User: Here are a bacterial protein of the glyoxalase/bleomycin resistance protein/dioxygenase superfamily and a 93-residue minibinder designed against it.

Target: MITSSLQSIMIYAKDMQKTALFYTKHFNFQSNKEITDGLIELNSESGNIQILIHQAAKSLKTGQANIKLVFSVVDLNAFKQQAFENGLVFGVTHQANGYQFSNTKDPDGNSISISSRRYR

Starting design: QLASLSSADLFEYLREIAEKAKDFSELKKLAEGLSPQEQAQVLAFFLDQKELQSGGKSEIKKEVLRYAEENKQKFEQTEQIKQIYENLLARLQ

Structure prediction before any mutation:
């Protein structure tokens, strides 16, 4: 059987360094922030998914995907307070079936949630 | 008085302000005196609540966008506040 895995998400960024800083600062990604082969690589100690940042063409309208990056968080209120102190605001906490989530955007307009769904 | 609140108490206060406001005009009055950072958080709460109440059809985004543009200088005082302002603008797009 030949299999595949989701390993990386490519983000096209208006400002590669700004977008890299956003994810390393707020979502615990690690990066040397160097451009290698046209990409900045972001790696997570707590997860297996890599973020790759590519320069967006001037004509590209970013943030148009109907896809959301969902980060697992046990305590949404604590995470949101820390994020607020560091310059990132989330909306209200939404209650779903057995879990909570809250939404924000990255610098390029991509949709992000924090969610406790994993821990239900 | 606000400066003496714990982070958790402040965050709950901001949420309560956003919940109490009937419309954007009242929100601006209730948020008067808050720092630009706190105002941005109140706006994010308010926008989410109004979008939920309207099923995504609220015109409130246009009012908030106008306010943000008219007060741009306030939101560009520091790099951190500027990042919050840009995050708010992304939500309004």
């Amino acid at each position: 059987m030949i299999t595949s895995s989701l390993q990386s998400i490519m983000i096209y960024a208006k400002d590669m360094q700004k977008t890299a800083l956003f994810y390393t600062k707020h979502f615990n990604f690690q990066s040397n922030k160097e451009i290698t082969d046209g990409l900045i690589e972001l790696n997570s100690e707590s997860g297996n998914i890599q973020i790759l940042i590519h320069q967006a063409a001037k004509s590209l309208k970013t943030g148009q995907a109907n896809i959301k990056l969902v980060f697992s968080v046990v305590d949404l209120n604590a995470f949101k307070q820390q994020a607020f102190e560091n310059g990132l605001v989330f909306g209200v906490t939404h209650q779903a079936n057995g879990y909570q989530f809250s939404n924000t955007k990255d610098p390029d307009g991509n949709s992000i949630s924090i969610s406790s769904r994993r821990y239900r | 008085q606000l400066a003496s609140l714990s982070s958790a108490d402040l965050f709950e206060y901001l949420r309560e302000i956003a919940e109490k406001a009937k419309d954007f005009s009242e929100l601006k009055k209730l948020a008067e005196g808050l720092s630009p950072q706190e105002q941005a958080q109140v706006l994010a709460f308010f926008l989410d609540q109004k979008e939920l109440q309207s099923g995504g059809k609220s015109e409130i985004k246009k009012e908030v966008l106008r306010y943000a543009e008219e007060n741009k200088q306030k939101f560009e005082q520091t790099e951190q506040i500027k990042q919050i302002y840009e995050n708010l603008l992304a939500r309004l797009q």

How does the binder sit?

Expert: All structures and binding effects here are computed, not measured. Binder helix 1 rests against the target helix bearing K80, Q81, F84 and E85. Binder helix 3 runs from target F84 along the V89 to V92 loop and reaches H94. Binder helix 5 touches target E85 and G87, hydrogen bonds to the N103 to K105 strand, and forms a salt bridge from its E86 to target K18.

User: What does the change F45H do?

Expert: It ranks far lower. In helix 3, F45 lies against target G91 and V92; with histidine, the binder has no reliable predicted placement. A smaller, more polar ring probably covers this nonpolar patch poorly.

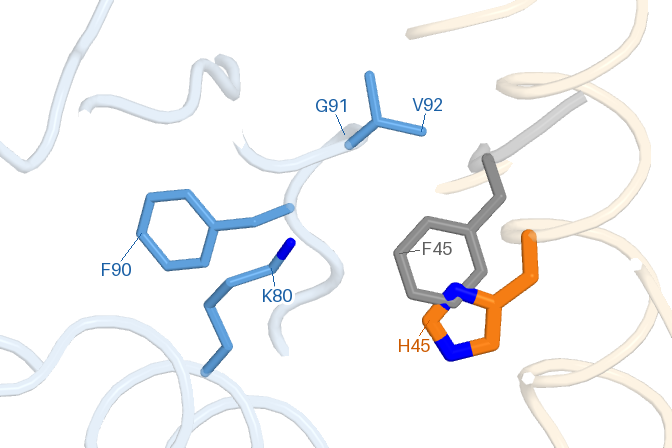
F45H near target G91 and V92, with the old side chain gray, the new one orange and target residues blue. Throughout, dashed lines are the polar contacts of just the one model drawn; the description keeps to bonds found in a majority of the models.

User: What about A8T, L52E and I84Q together?

Expert: They come out far behind in the prediction. Binder A8 grazes target Q81, L52 leans on target H94, and I84 covers target G87. The variant's position is uncertain. Making nonpolar contacts polar may be costly, but the changes cannot be judged separately.

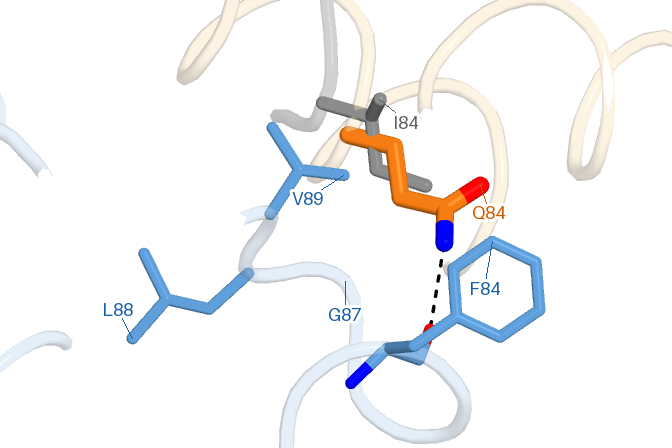
I84Q beside target F84, G87 and V89.

User: And D48G with N87H and R91N?

Expert: That set is inferior by the score. Binder D48 hydrogen bonds to the target's V92 backbone, N87 to its T104 and K105, and R91 to its N103 backbone. No dependable arrangement emerges for the variant, perhaps because these polar anchors are disturbed all at once.

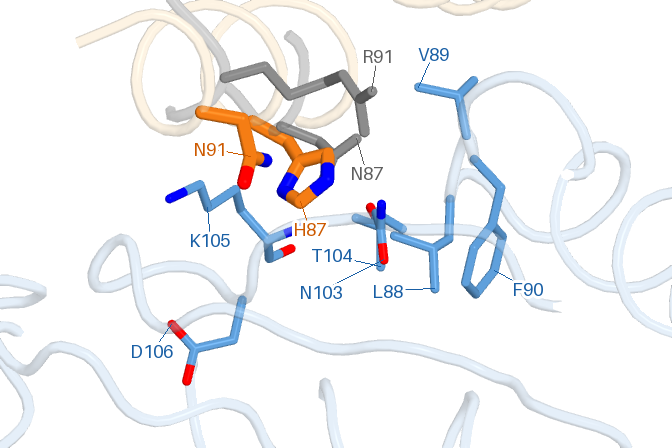
N87H and R91N, overlaid on the earlier pose, near target N103, T104 and K105.

User: How do L10M and Q37Y fare?

Expert: The pair ranks much lower. L10, in helix 1, has no lasting target contact, while Q37, in helix 3, touches target F84 and hydrogen bonds to its backbone. The variant docks uncertainly. Tyrosine may fit badly there, though an effect of methionine on the fold remains possible.

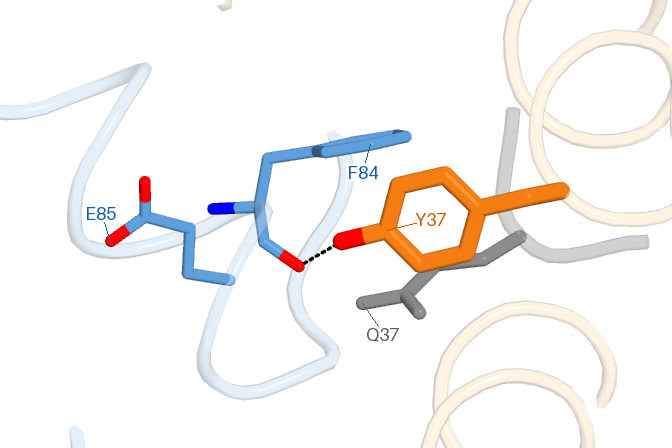
Q37Y beside target F84 and E85.

User: What happens with Q41W?

Expert: It falls far behind in the prediction. Binder Q41 nestles against target F84 and V89 and hydrogen bonds to the target's F90 backbone. Tryptophan leaves the complex poorly defined, plausibly because it is too bulky for this space.

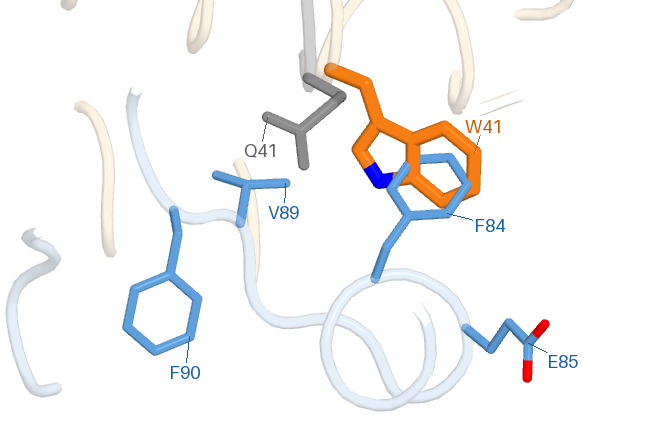
Q41W, overlaid on the earlier pose, near target F84, V89 and F90.

User: Suppose the step is Q41V, A44E and F45E.

Expert: The result is greatly inferior by the score, with no trustworthy docking. These helix 3 positions cover target F84, V89, G91 and V92. Placing glutamates against that largely nonpolar surface is a likely problem, although valine's share is unknown.

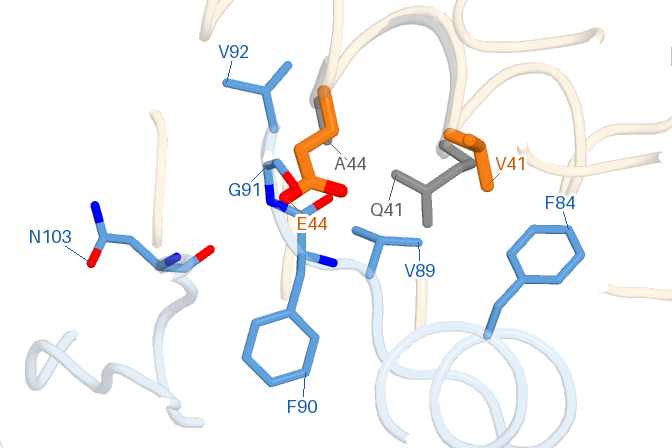
A44E and Q41V, overlaid on the earlier pose, near target F84, V89 and F90.

User: What of Q41L, D48L and Q83D?

Expert: This variant ranks far lower, and its placement is unresolved. Leucines cannot reproduce the side-chain hydrogen bonds of binder Q41 and D48 to the target loop. Q83, in helix 5, only brushes target K25, N86 and G87. Any of the changes could be responsible.

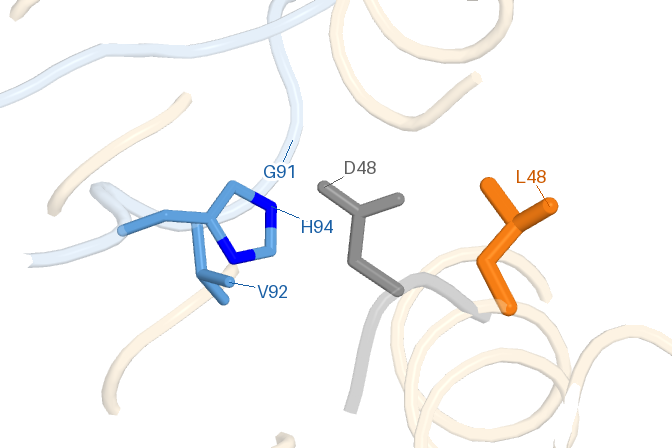
D48L, overlaid on the earlier pose, near target G91, V92 and H94.

User: How about F11W with Q80E?

Expert: They land far behind in the prediction, without a settled binding mode. Binder F11 fits against target K80, Q81 and F84, and binder Q80 hydrogen bonds to the target's E85 backbone. Tryptophan may crowd its site, while glutamate cannot donate that bond and brings like charges together.

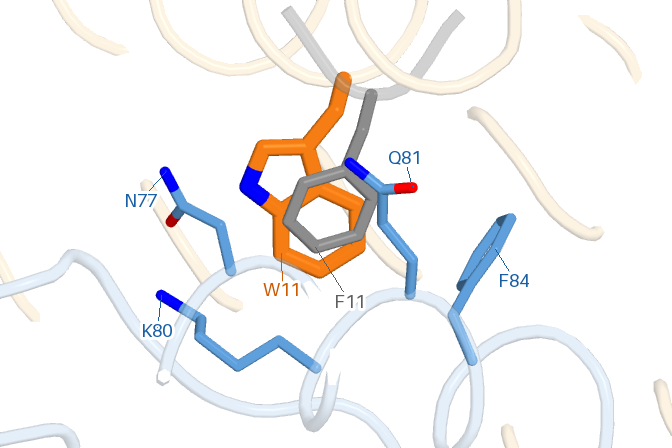
F11W beside target K80, Q81 and F84.

User: And A44Q alone?

Expert: It is much inferior by the score. Binder A44 sits against target V89, and glutamine leaves no convincing model of the complex. Helix 3 probably approaches too closely here for a long polar side chain.

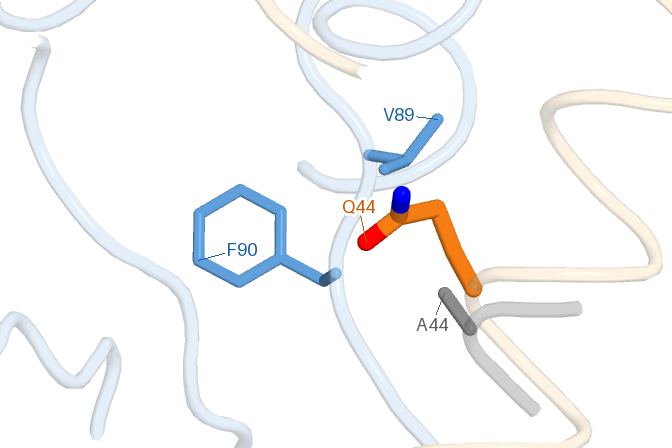
A44Q, overlaid on the earlier pose, near target V89 and F90.

User: What do F11L and F45W give?

Expert: A design that ranks lower. Binder L11 keeps target Q81 and F84 but misses K80. W45 still covers target G91 and V92 and adds hydrogen bonds to the F90 and G91 backbone, while binder Q41 loses target V89. The new bonds apparently fail to offset the lost packing.

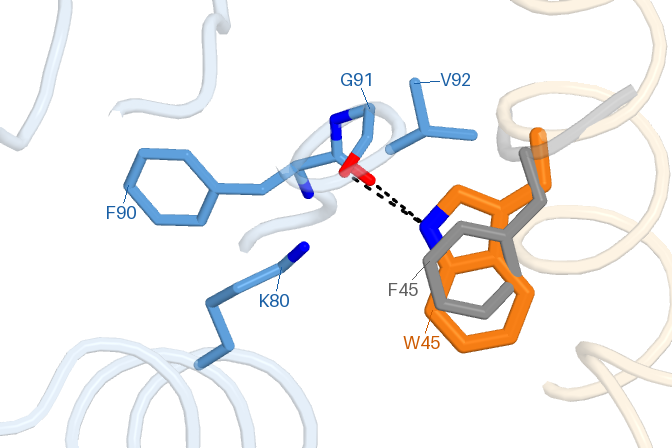
F45W beside target F90, G91 and V92.

User: What about F45N and N87M?

Expert: Together they come out far behind in the prediction, with docking in doubt. Asparagine removes the ring covering target G91 and V92, and methionine cannot replace binder N87's hydrogen bonds to target T104 and K105. Either loss could matter.

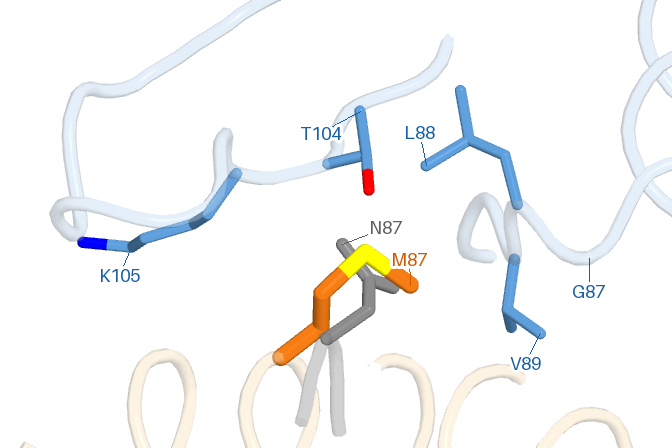
N87M beside target V89, T104 and K105.

User: What does R15E do?

Expert: It ranks higher and becomes the running best. R15, in helix 1, has no persistent target contact, whereas E15 reaches target V92. Reversing the charge may also suit the nearby target K80.

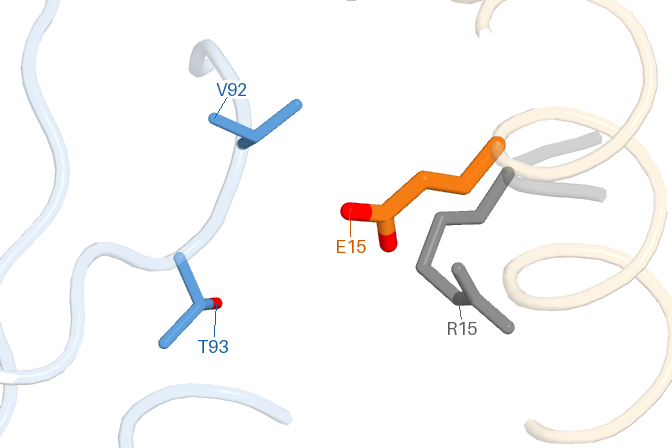
R15E beside target V92 and T93.

User: On that design, how do Q41L and D48Y fare?

Expert: They are far inferior by the score. Binder Q41's hydrogen bond to target F90 is given up, along with an aspartate that here bonds to both the target's V92 backbone and H94. No firm placement results. Tyrosine may be too large for that polar niche, but its effect is not isolated.

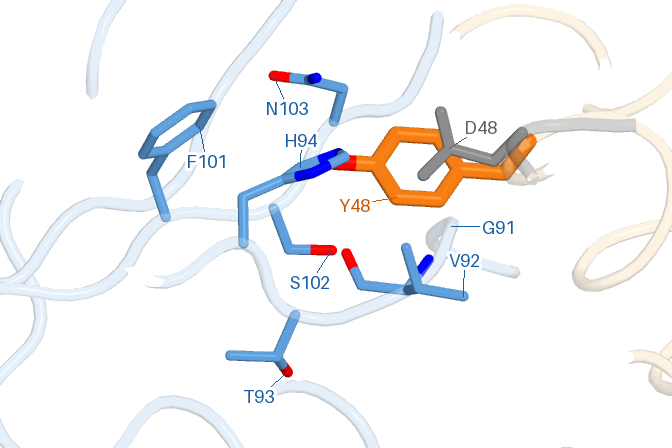
D48Y, overlaid on the earlier pose, near target G91, V92 and H94.

User: And Q37K with Q41L?

Expert: This pair comes out ahead in the prediction and joins the running best. Binder K37 stays against target F84, trading a backbone hydrogen bond for a salt bridge with target E85. L41 keeps target F84 but loses V89 and F90, and binder R91 gains a bond to the target's V89 backbone. Credit is shared, but leucine is tolerated here, so the earlier Q41L setbacks may stem from its companion changes.

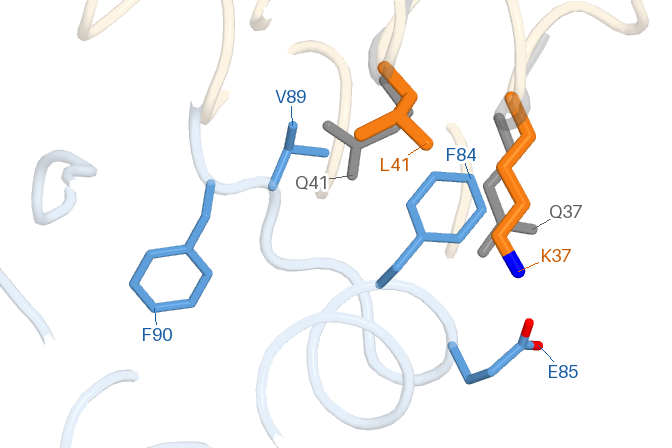
Q41L and Q37K beside target F84, E85 and V89.

User: What happens with R91E?

Expert: It ranks far lower. R91, in helix 5, hydrogen bonds to the backbone of target V89 and N103, while E91 merely touches target K105. Binder N87 also loses its bonds to target V89 and T104, and F11 loses target Q81. Arginine's reach and hydrogen bond donors seem important, and glutamate cannot donate to backbone carbonyls.

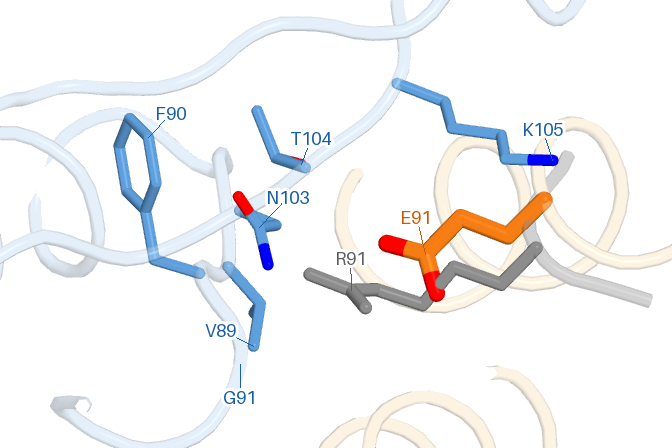
R91E beside target V89, N103 and K105.

User: How about L52S, Q83A and A90V?

Expert: The trio is superior by the score and is carried forward. Binder S52, like the leucine in the running best, only skims target H94. A83 exchanges a hydrogen bond to target K25 for contact with G87. V90 rests on target K105 and P107, where alanine hardly reached K105 and D106. Binder L41 gains target V89, and R91 gains target T104, while N87 loses its bonds to both. Closer packing may explain the gain, though no change is isolated.

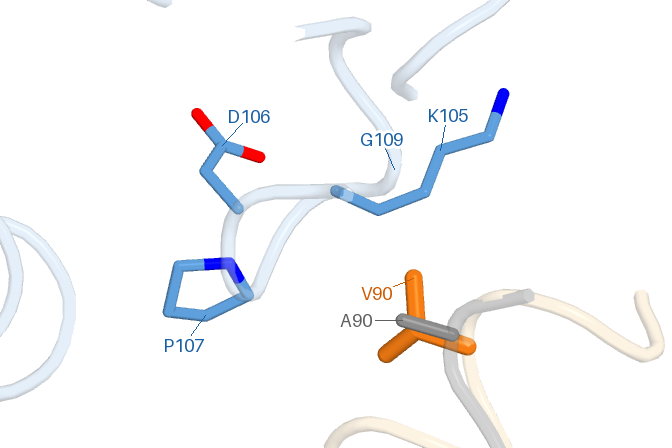
A90V beside target K105, D106 and P107.

User: What do S7D and F45L do?

Expert: They come out behind in the prediction. S7, in helix 1, touches target Q81, whereas D7 puts a negative charge near target E85. Binder L45 retains target G91 and V92, but E15 loses V92. Repulsion, the smaller side chain at 45, or both could be at fault.

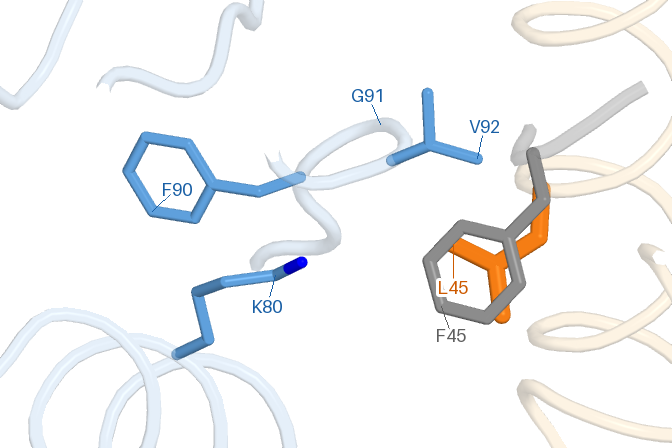
F45L beside target G91 and V92.

User: And F11Y?

Expert: It ranks much lower than the running best. Binder Y11 keeps target K80 and F84 and adds a hydrogen bond to the K80 backbone, but loses Q81. Binder R91 also stops resting against target T104. The hydroxyl may shift a snug ring, though these contacts hardly explain so large a drop.

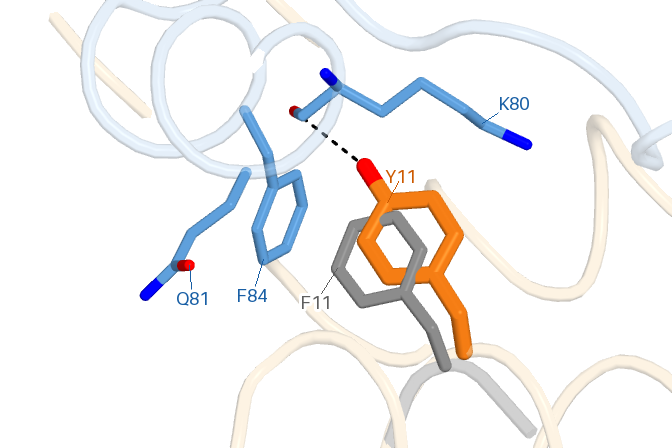
F11Y beside target K80, Q81 and F84.

User: Which design is best overall?

Expert: The one carrying R15E, Q37K, Q41L, L52S, Q83A and A90V. It ranks far higher than the start, with a confidently predicted interface that includes a salt bridge from binder E15 to target K80 and a hydrogen bond from E15 to the target's T93 backbone.

Final design: QLASLSSADLFEYLEEIAEKAKDFSELKKLAEGLSPKEQALVLAFFLDQKESQSGGKSEIKKEVLRYAEENKQKFEQTEQIKAIYENLLVRLQ

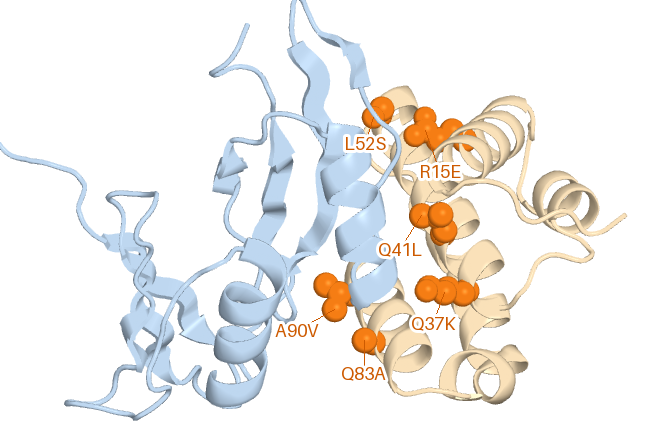
The whole final complex, with the target pale blue, the binder pale orange and side chains that differ from the start as orange spheres.

User: What does this target want from a binder?

Expert: The predictions favor closely fitted nonpolar side chains at the center: phenylalanine at binder 11 against target K80, Q81 and F84, phenylalanine at 45 over target G91 and V92, and a small alanine at 44 against target V89. The best design also has leucine at 41, alanine at 83, isoleucine at 84 and valine at 90, though none is tested alone.

Around that center, they favor complementary charges, with binder E15 facing target K80, K37 facing target E85, and E86 facing target K18. They also favor keeping hydrogen bonds, above all from binder R91 to the target's V89 and N103 backbone, and probably from D48, Q80 and N87.

They disfavor tyrosine at binder 11, tryptophan at 41, glutamine at 44, histidine at 45 and glutamate at 91. Less certainly, they argue against other polar residues at 45 and acids near target E85. An added hydrogen bond does not ensure better predicted binding when packing is lost along with it.